# Mutating an antibody Fv against a Fusibacter protein

The target is a nucleotidyltransferase domain-containing protein from unclassified Fusibacter.

Target sequence: MIQNLLQTITPDTILLFGSLVNGQVNDDSDIDLLVVWDENSHLSHSKRRQLLRKSIGLVNFPIDIITCTQDELTKAYSDENSFTHAIIDESEVLYGRLNLTN

Starting heavy (HC) and light (LC) variable domains, each numbered sequentially: VH: EVKLEESGGGLVQPGGSMKLSCATSGFSSDKDIIDWVRQSPEKGLEWVAEILGRLLNYATYYAESVKGRFTISRDDSKRRVYLQMNTLRAEDTGIYYCTGDLLDGDDIQYWGQGTLVTVSA VL: DVVMTQTPLSLPVSLGNQASISCRSSQSLVDSDGDLMLHWYLQKPGQSPKLLIYKATNRYSGVPDRFSGSGSGTDFTLKISRVEAEDLGVYFCSQDFYSPQTFGSGTKLEIK

Structure prediction before any mutation:
């Protein structure tokens, strides 16, 4: 899955997240990816999502792909009480580096 | 069923304020994107504002013509998106639509039926 | 922002005749896979815009085959082969390739 995406595009960071609170992900959990991708920031969010879906191809179970720029990620994370902050703190970096500072 | 329904439009004097509401059905509050688009005789269809989902902490974007005067927000517990319009001008007159894109959908943009805002002395 | 230039602004037509509407974008709307991110909408009086053609050439569900779209890069055309009374209204082109989404000024299709 990740290798198919990386053959087509070069994102800055790929984060994996799923279960938020108890820290345990079982095999029935949805897979959620956050793809930090500055290169195409001039494209609409909808178009960037479409390109990412094409890059991953067909998968056998539900996967949600969310994309943002580095600036969007940094701003969302800066609110320490946000849902976003909690999810990112519990996420796993699958590719690249996680940059959480301005 | 995916559905968008706008409300809250009406007549307002220049310099006044108004808050529009968009009821969203079938959209995910975590991930789906909601926009406001307006239509006027003079400028036609014009994008106004965009709000991202909870996962990106409801990040917002605005057209230059409304930046600093309008605020888009969402309340996920009520499944509503709002457009707070302040310091209204005659050129803000138009029909306001909310539109939405589903993260896992068919790449089709969904539109509400619109609500009329008239800014007149 | 991507400027969408639509011509003509008014198109009087006799029923049964062909109508042709042009849309030009200030930037190429072709993505890396060859998709044309240009869409056509029809707005009838008192209604919101309704999707007619997506990705330049694809008819949306329920749209009659007398509607066809074509184009390349920056130049796009909507054709109606035999205009019927239900086709009257304002046609808009729209692009959603670049942020923000932008729209043509509209073409009013009306009876000659």
């Amino acid at each position: 899955m990740i290798q198919n995406l990386l053959q087509t595009i070069t994102p800055d960071t790929i984060l994996l997240f799923g279960s938020l609170v108890n820290g345990q992900v079982n095999d029935d959990s949805d897979i959620d990816l956050l793809v930090v991708w500055d290169e195409n920031s001039h494209l609409s969010h909808s178009k960037r999502r479409q390109l990412l879906r094409k890059s991953i191809g067909l998968v056998n179970f539900p996967i949600d792909i969310i994309t943002c720029t580095q600036d969007e990620l940094t701003k969302a994370y800066s609110d320490e009480n946000s849902f976003t902050h909690a999810i990112i703190d519990e996420s796993e970096v699958l590719y690249g580096r996680l940059n959480l500072t301005n | 069923e995916v559905k968008l329904e706008e409300s809250g439009g009406g007549l307002v004097q220049p310099g006044g304020s108004m808050k529009l509401s968009c009821a969203t059905s079938g959209f995910s509050s975590d991930k789906d994107i909601i926009d406001w688009v307006r239509q006027s005789p003079e400028k036609g269809l014009e994008w106004v504002a965009e709000i991202l989902g909870r996962l990106l902490n409801y990040a917002t974007y605005y057209a230059e013509s409304v930046k600093g005067r309008f605020t888009i927000s969402r309340d996920d517990s009520k499944r509503r998106v709002y457009l707070q319009m302040n310091t209204l001008r005659a050129e803000d007159t138009g029909i306001y639509y909310c539109t939405g894109d589903l993260l896992d959908g068919d790449d089709i943009q969904y539109w509400g039926q619109g609500t009329l805002v008239t800014v007149s002395a | 922002d991507v400027v969408m230039t639509q011509t003509p602004l008014s198109l009087p037509v006799s029923l049964g005749n062909q109508a042709s509407i042009s849309c030009r974008s200030s930037q190429s709307l072709v993505d890396s896979d060859g998709d044309l991110m240009l869409h056509w909408y029809l707005q009838k009086p008192g209604q919101s815009p309704k999707l007619l053609i997506y990705k330049a050439t694809n008819r949306y569900s329920g749209v009659p085959d007398r509607f066809s779209g074509s184009g390349s890069g920056t130049d796009f055309t909507l054709k109606i082969s035999r205009v019927e009374a239900e086709d009257l209204g304002v046609y808009f082109c729209s692009q959603d390739f670049y942020s923000p989404q932008t729209f043509g000024s509209g073409t009013k299709l009306e009876i000659k």

All structures and outcomes here are computed predictions, not measurements.

## 1. LC D35E

In our computational screen, LC D35E is predicted to leave binding about unchanged. This CDR-L1 aspartate forms a salt bridge with K54 on a target helix, and the longer glutamate keeps it. The starting design remains the parent.

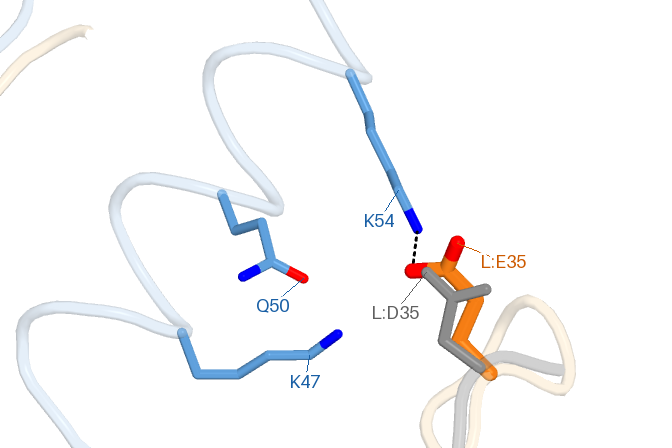
LC D35E near target K47, Q50 and K54, with the old side chain gray, the new one orange and target residues blue. In every panel, a dashed line is a polar contact in that particular model; the text follows the consensus of the predictions, so the two can differ.

## 2. LC S99Q

With LC S99Q introduced, predicted affinity holds steady. This CDR-L3 position hydrogen-bonds to target H42 backbone to backbone, which needs no particular side chain. Glutamine keeps the bond and adds packing against target S44, to no clear benefit. The parent stays.

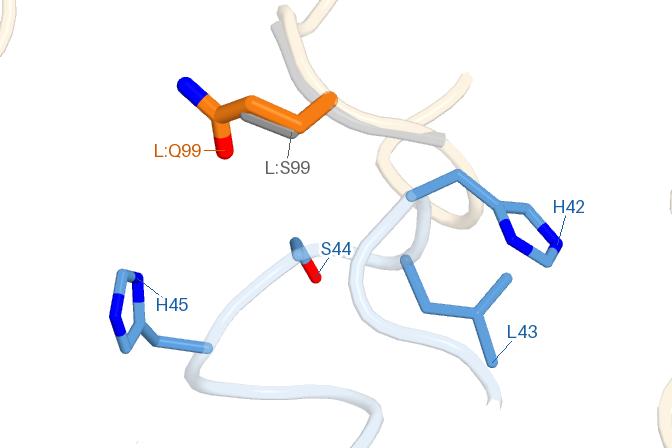
LC S99Q beside target H42, S44 and H45.

## 3. HC L56A and D104L

So, the HC L56A/D104L variant versus the parent: it is predicted to bind far more weakly. In the parent, HC L56 in CDR-H2 rests against target I66 and C68, while HC D104 in CDR-H3 lies near the like-charged target D64. The variant cannot be placed confidently, so its contacts are unknown. Lost hydrophobic bulk at HC 56 is a plausible but unisolated cause. Both mutations are dropped.

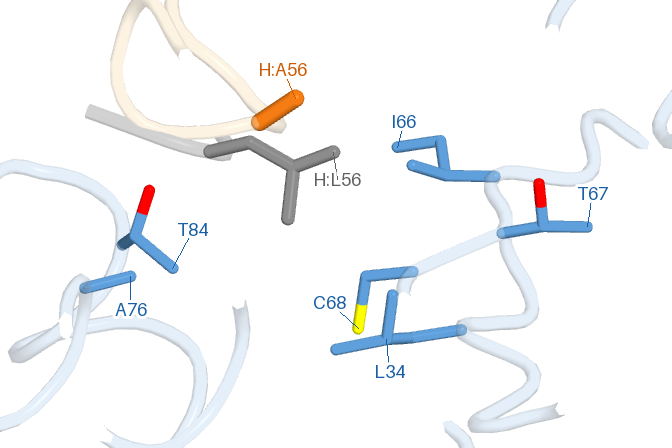
HC L56A near target I66, T67 and C68.

## 4. LC S99D

Variant LC S99D behaves, in prediction, much like the parent. Aspartate loses the backbone hydrogen bond to target H42 and leans on target S44 instead. The position appears tolerant, and serine stays.

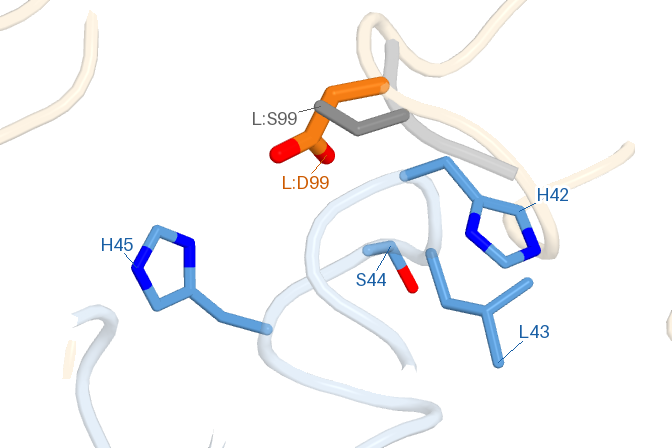
LC S99D beside target H42, L43 and S44.

## 5. HC L52F

Introducing HC L52F raises predicted affinity. Both leucine and phenylalanine at this CDR-H2 position pack against target H45, but an aromatic ring may suit the flat histidine better. Elsewhere, HC D30 gains contact with target F83 and HC L103 with target I66, while HC Y61 leaves target H45. This variant becomes the parent.

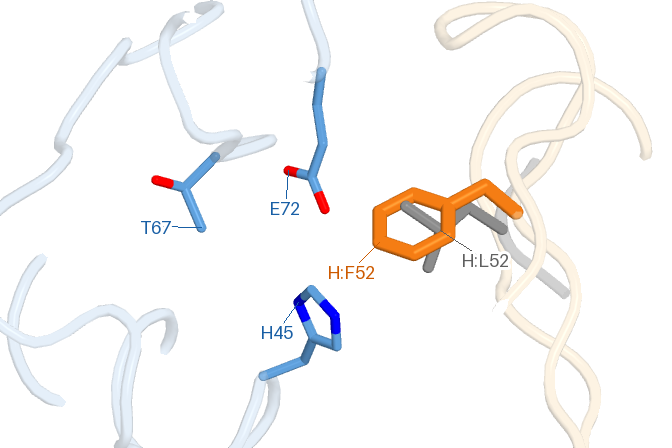
HC L52F with target H45, T67 and E72.

## 6. LC D35E and F97Y

In our screen, LC D35E with F97Y is predicted to weaken binding. LC E35 now pairs with target K47 as well as K54. In CDR-L3, tyrosine preserves phenylalanine's packing on target L43 and K47 and its backbone bond to target S44. However, HC F52 loses target H45 and HC D30 loses target F83, which may matter more than the added salt bridge. The pair is set aside.

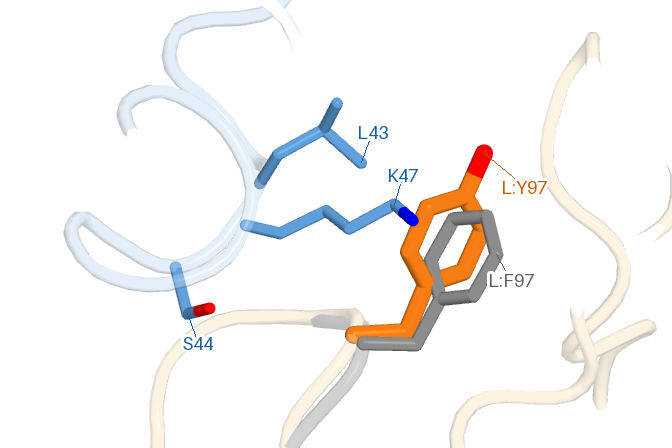
LC F97Y against target L43, S44 and K47.

## 7. LC D35E

With LC D35E introduced alone, modelled affinity falls. Glutamate keeps the salt bridge to target K54 and adds a hydrogen bond to target Q50, so the contacts do not explain the decline. The same mutation was neutral before HC L52F, suggesting that its effect depends on the background. The parent stays.

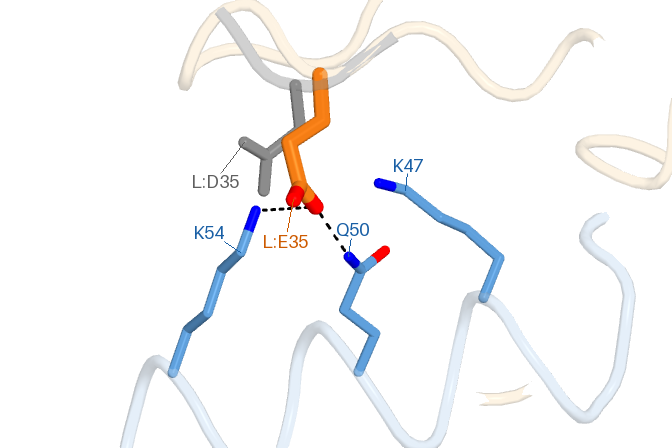
LC D35E near target K47, Q50 and K54.

## 8. HC L103V and LC F97Y

So, HC L103V with LC F97Y versus the parent: the variant is predicted to bind tighter. In CDR-H3, valine keeps leucine's backbone hydrogen bond to target R53 and packing on target D64, but gives up a backbone bond to target R49 and contact with target I66. LC Y97 makes the same contacts as phenylalanine. The contacts offer no clear reason for the gain, and neither mutation can be credited alone. Both enter the parent.

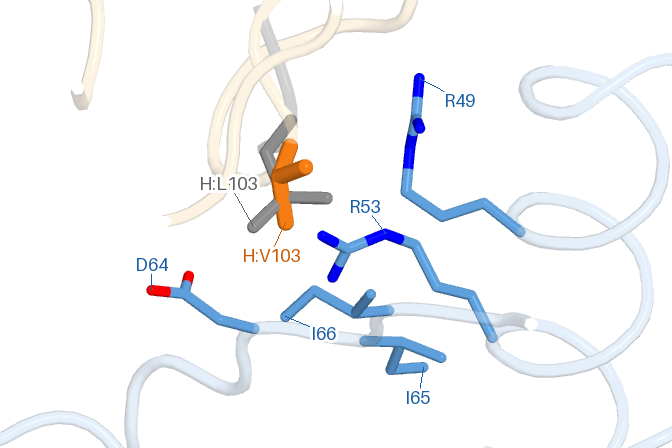
HC L103V among target R49, R53, D64 and I66.

## 9. HC F52M and D107L

Variant HC F52M/D107L behaves as a severely compromised binder in the model. HC F52 touches target H45 and E72 in the parent, whereas methionine reaches only the histidine. In CDR-H3, leucine trades HC D107's salt bridge to target R49 for packing on target Q50, and HC D101 also loses its bridge to that arginine. Lost charge pairing and the missing ring could both contribute. Neither mutation is kept.

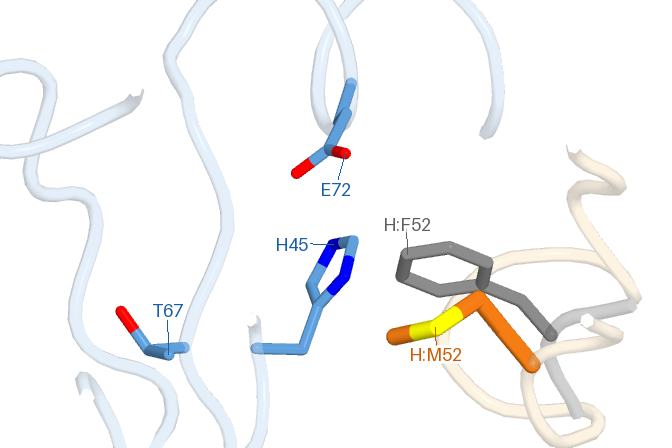
HC F52M with target H45, T67 and E72.

## 10. HC K31N

Introducing HC K31N sharply lowers predicted affinity. This CDR-H1 lysine forms salt bridges with D32 and D64 on the target's strands and lies against target I66. Short, neutral asparagine only grazes the surface, and HC D101 and D107 also lose their bridges to target R49. The acidic patch appears to need a long, positive side chain, so lysine stays.

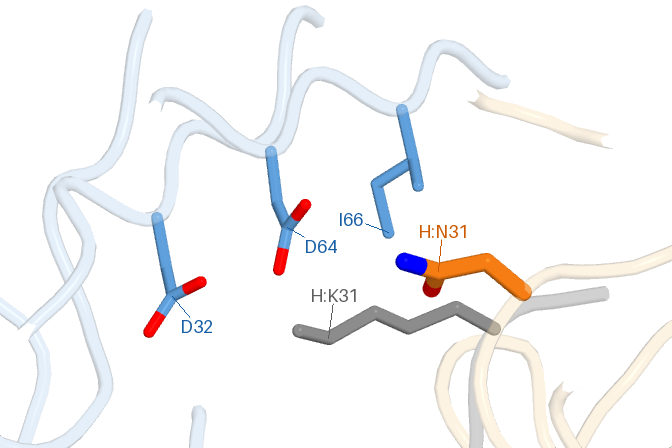
HC K31N facing target D32, D64 and I66.

## 11. HC L56V and N57Q

In our screen, HC L56V with N57Q is predicted to weaken binding greatly. In the parent, HC L56 contacts target C68, while HC N57 packs on target A76, hydrogen-bonds to target D79 and makes a backbone bond with target T84. No reliable arrangement emerges for the variant. Shortening one side chain and lengthening its neighbor may spoil a close fit, and both are discarded.

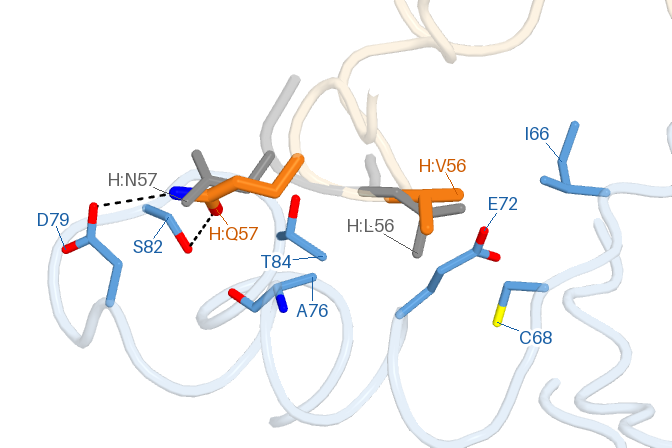
HC L56V and N57Q near target C68, A76, D79 and T84.

## 12. HC L102N and LC Y97I

With HC L102N and LC Y97I introduced, predicted affinity falls. HC L102 in CDR-H3 only brushes target R49, and asparagine gains a backbone hydrogen bond there. LC I97 retains target L43 and S44 but loses the ring's packing on target K47. The HC D107 bridge to target R49 and the HC E50 hydrogen bond to target H45 also disappear. These losses may outweigh the new bond, and the parent stays.

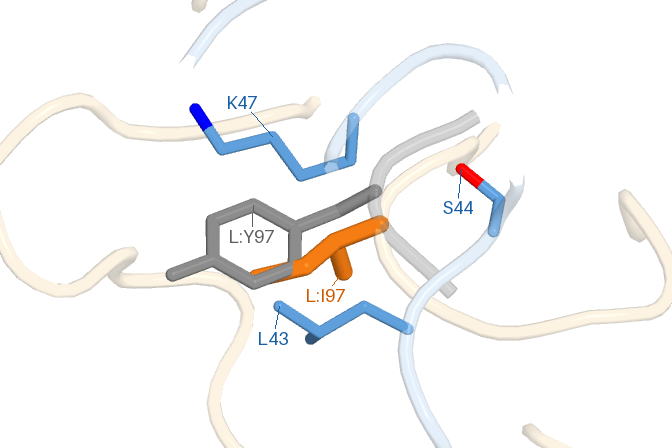
LC Y97I against target L43, S44 and K47.

## 13. HC D104L and LC K55V

So, HC D104L with LC K55V versus the parent: the variant is expected to bind more weakly. Leucine removes a negative charge near target D64 and packs on target P62. In CDR-L2, valine loses lysine's marginal contact with target Q50, and elsewhere HC E50 loses its bond to target H45. Relieving an apparent repulsion brings no net gain in this pairing, which is dropped.

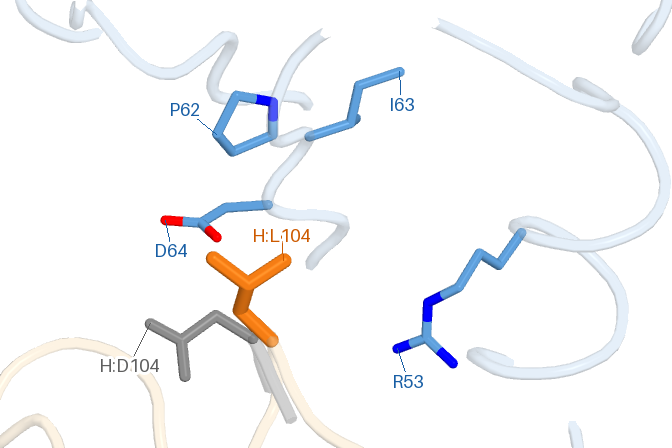
HC D104L near target R53, P62 and D64.

## 14. HC L55M and D101E

Variant HC L55M/D101E behaves as a weaker binder in prediction. In CDR-H2, methionine keeps leucine's packing on target F17, I66 and I87 and its backbone bond to target T84. In CDR-H3, glutamate keeps the bridge to target R49 and adds a hydrogen bond to target S46. HC D30 loses target F83, but the contacts otherwise explain little. More flexible side chains may cost more to immobilize. The parent stays.

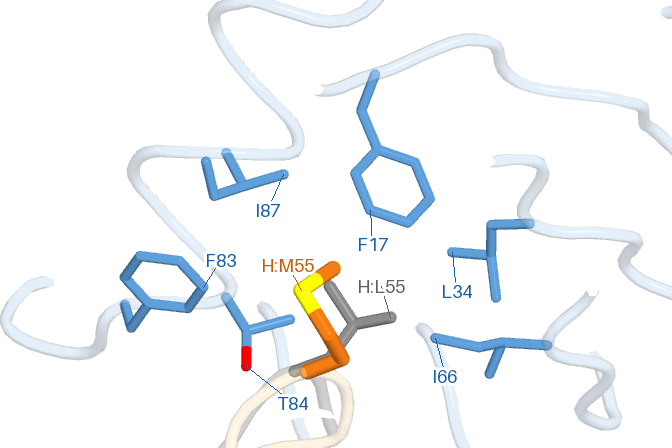
HC L55M among target F17, I66, T84 and I87.

## 15. HC L56K

Introducing HC L56K drastically lowers predicted affinity. Leucine packs against target C68, whereas the lysine variant has no dependable modelled placement. A charge is probably ill suited to this nonpolar contact, and the mutation is dropped.

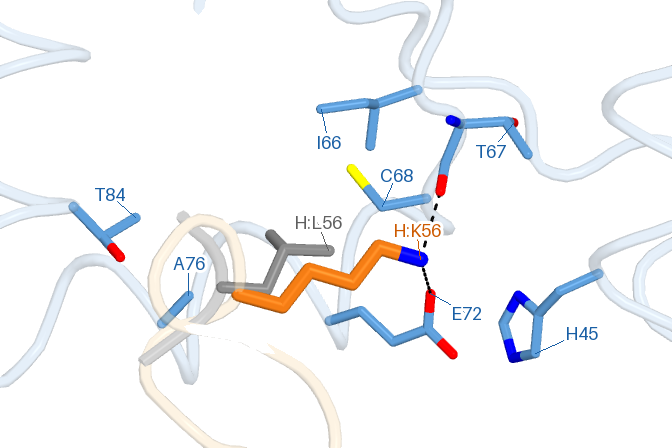
HC L56K near target I66, C68 and E72.

## 16. HC L56Q

In our screen, HC L56Q is predicted to weaken binding severely. Glutamine is neutral and similar in size to the leucine lying on target C68, yet the complex again cannot be modelled confidently. Charge alone therefore does not explain this position, which seems to need leucine's hydrophobicity and shape. Leucine stays.

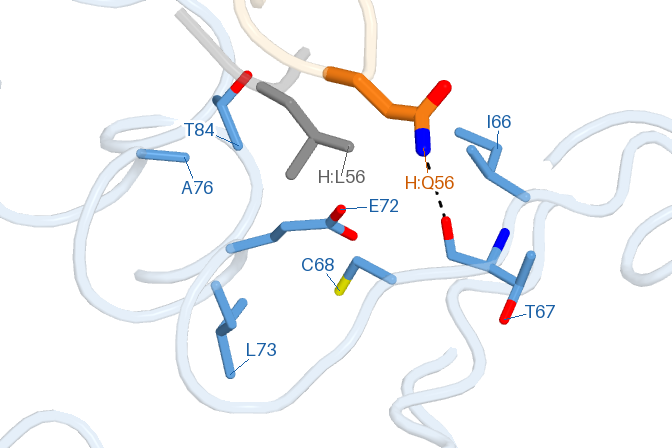
HC L56Q near target I66, C68 and L73.

## 17. HC L102P and LC D35E

With HC L102P and LC D35E introduced, predicted affinity rises. Proline, like leucine, scarcely meets target R49, but may stiffen CDR-H3. Nearby, HC D101 gains a hydrogen bond to target S46 and HC V103 packs on target R49, while HC L56 reaches target L73. LC E35 keeps the bridge to target K54, packs against it and hydrogen-bonds to target Q50. Glutamate did not help in earlier backgrounds and proline is untested alone, so the credit belongs to the pair. Both enter the parent.

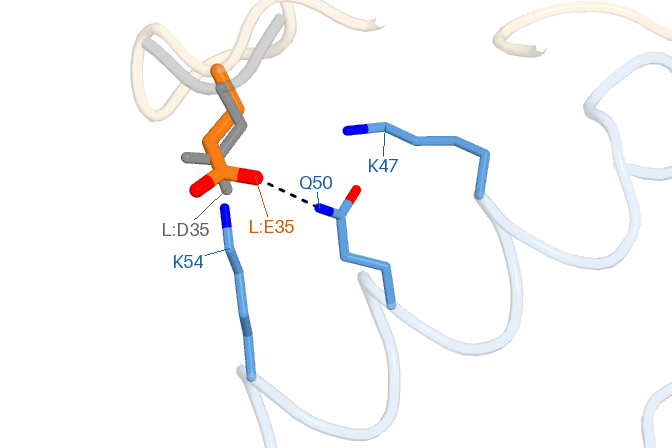
LC D35E near target K47, Q50 and K54.

## 18. HC R54V

So, HC R54V versus the parent: the variant is predicted to bind more weakly. Valine keeps this CDR-H2 position's backbone bond to target T84 but loses arginine's packing on target F83. HC D30, L55 and L56 also lose contacts, although HC N57 gains some with target T84. Arginine's reach probably helps seat the loop, and it stays.

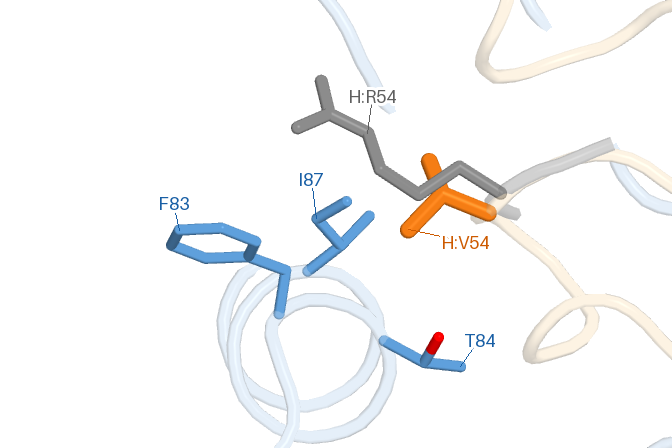
HC R54V beside target F83, T84 and I87.

## What the predictions favor

The best design comes from step 17 and carries HC L52F, L102P and L103V with LC D35E and F97Y. It is predicted to bind far better than the starting design, with a confidently modelled interface.

Final sequences: VH: EVKLEESGGGLVQPGGSMKLSCATSGFSSDKDIIDWVRQSPEKGLEWVAEIFGRLLNYATYYAESVKGRFTISRDDSKRRVYLQMNTLRAEDTGIYYCTGDPVDGDDIQYWGQGTLVTVSA VL: DVVMTQTPLSLPVSLGNQASISCRSSQSLVDSDGELMLHWYLQKPGQSPKLLIYKATNRYSGVPDRFSGSGSGTDFTLKISRVEAEDLGVYFCSQDYYSPQTFGSGTKLEIK

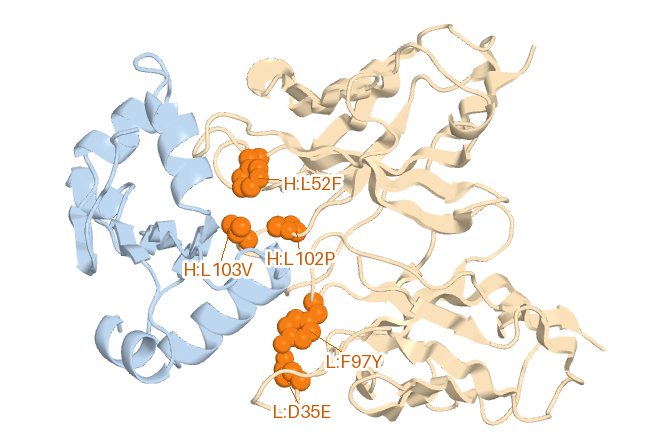
The final complex, with the target pale blue, the binder pale orange and side chains that differ from the start as orange spheres.

The predictions favor matching charges across the interface. HC K31 supplies a long, positive side chain for target D32 and D64. Acidic residues face the target's basic helix: HC D101 and D107 pair with target R49, and LC D31, D33 and E35 with target K54, with LC D31 also reaching target K47.

CDR-H2 needs a close fit: an aromatic ring at HC 52 against target H45, a long side chain at HC 54 on target F83, and leucines at HC 55 and 56 on the hydrophobic surface around target F17, I66 and C68. HC N57 adds hydrogen bonds to target D79 and T84. Results from paired mutations also favor an aromatic residue at LC 97 over target L43 and K47, and proline and valine at HC 102 and 103. LC 99 tolerates several polar side chains.

The predictions argue most strongly against neutralizing HC K31 or putting a polar or charged residue at HC 56. They also caution against choosing a mutation for its added contacts alone, since LC D35E gains a hydrogen bond in both a weaker and a stronger predicted binder.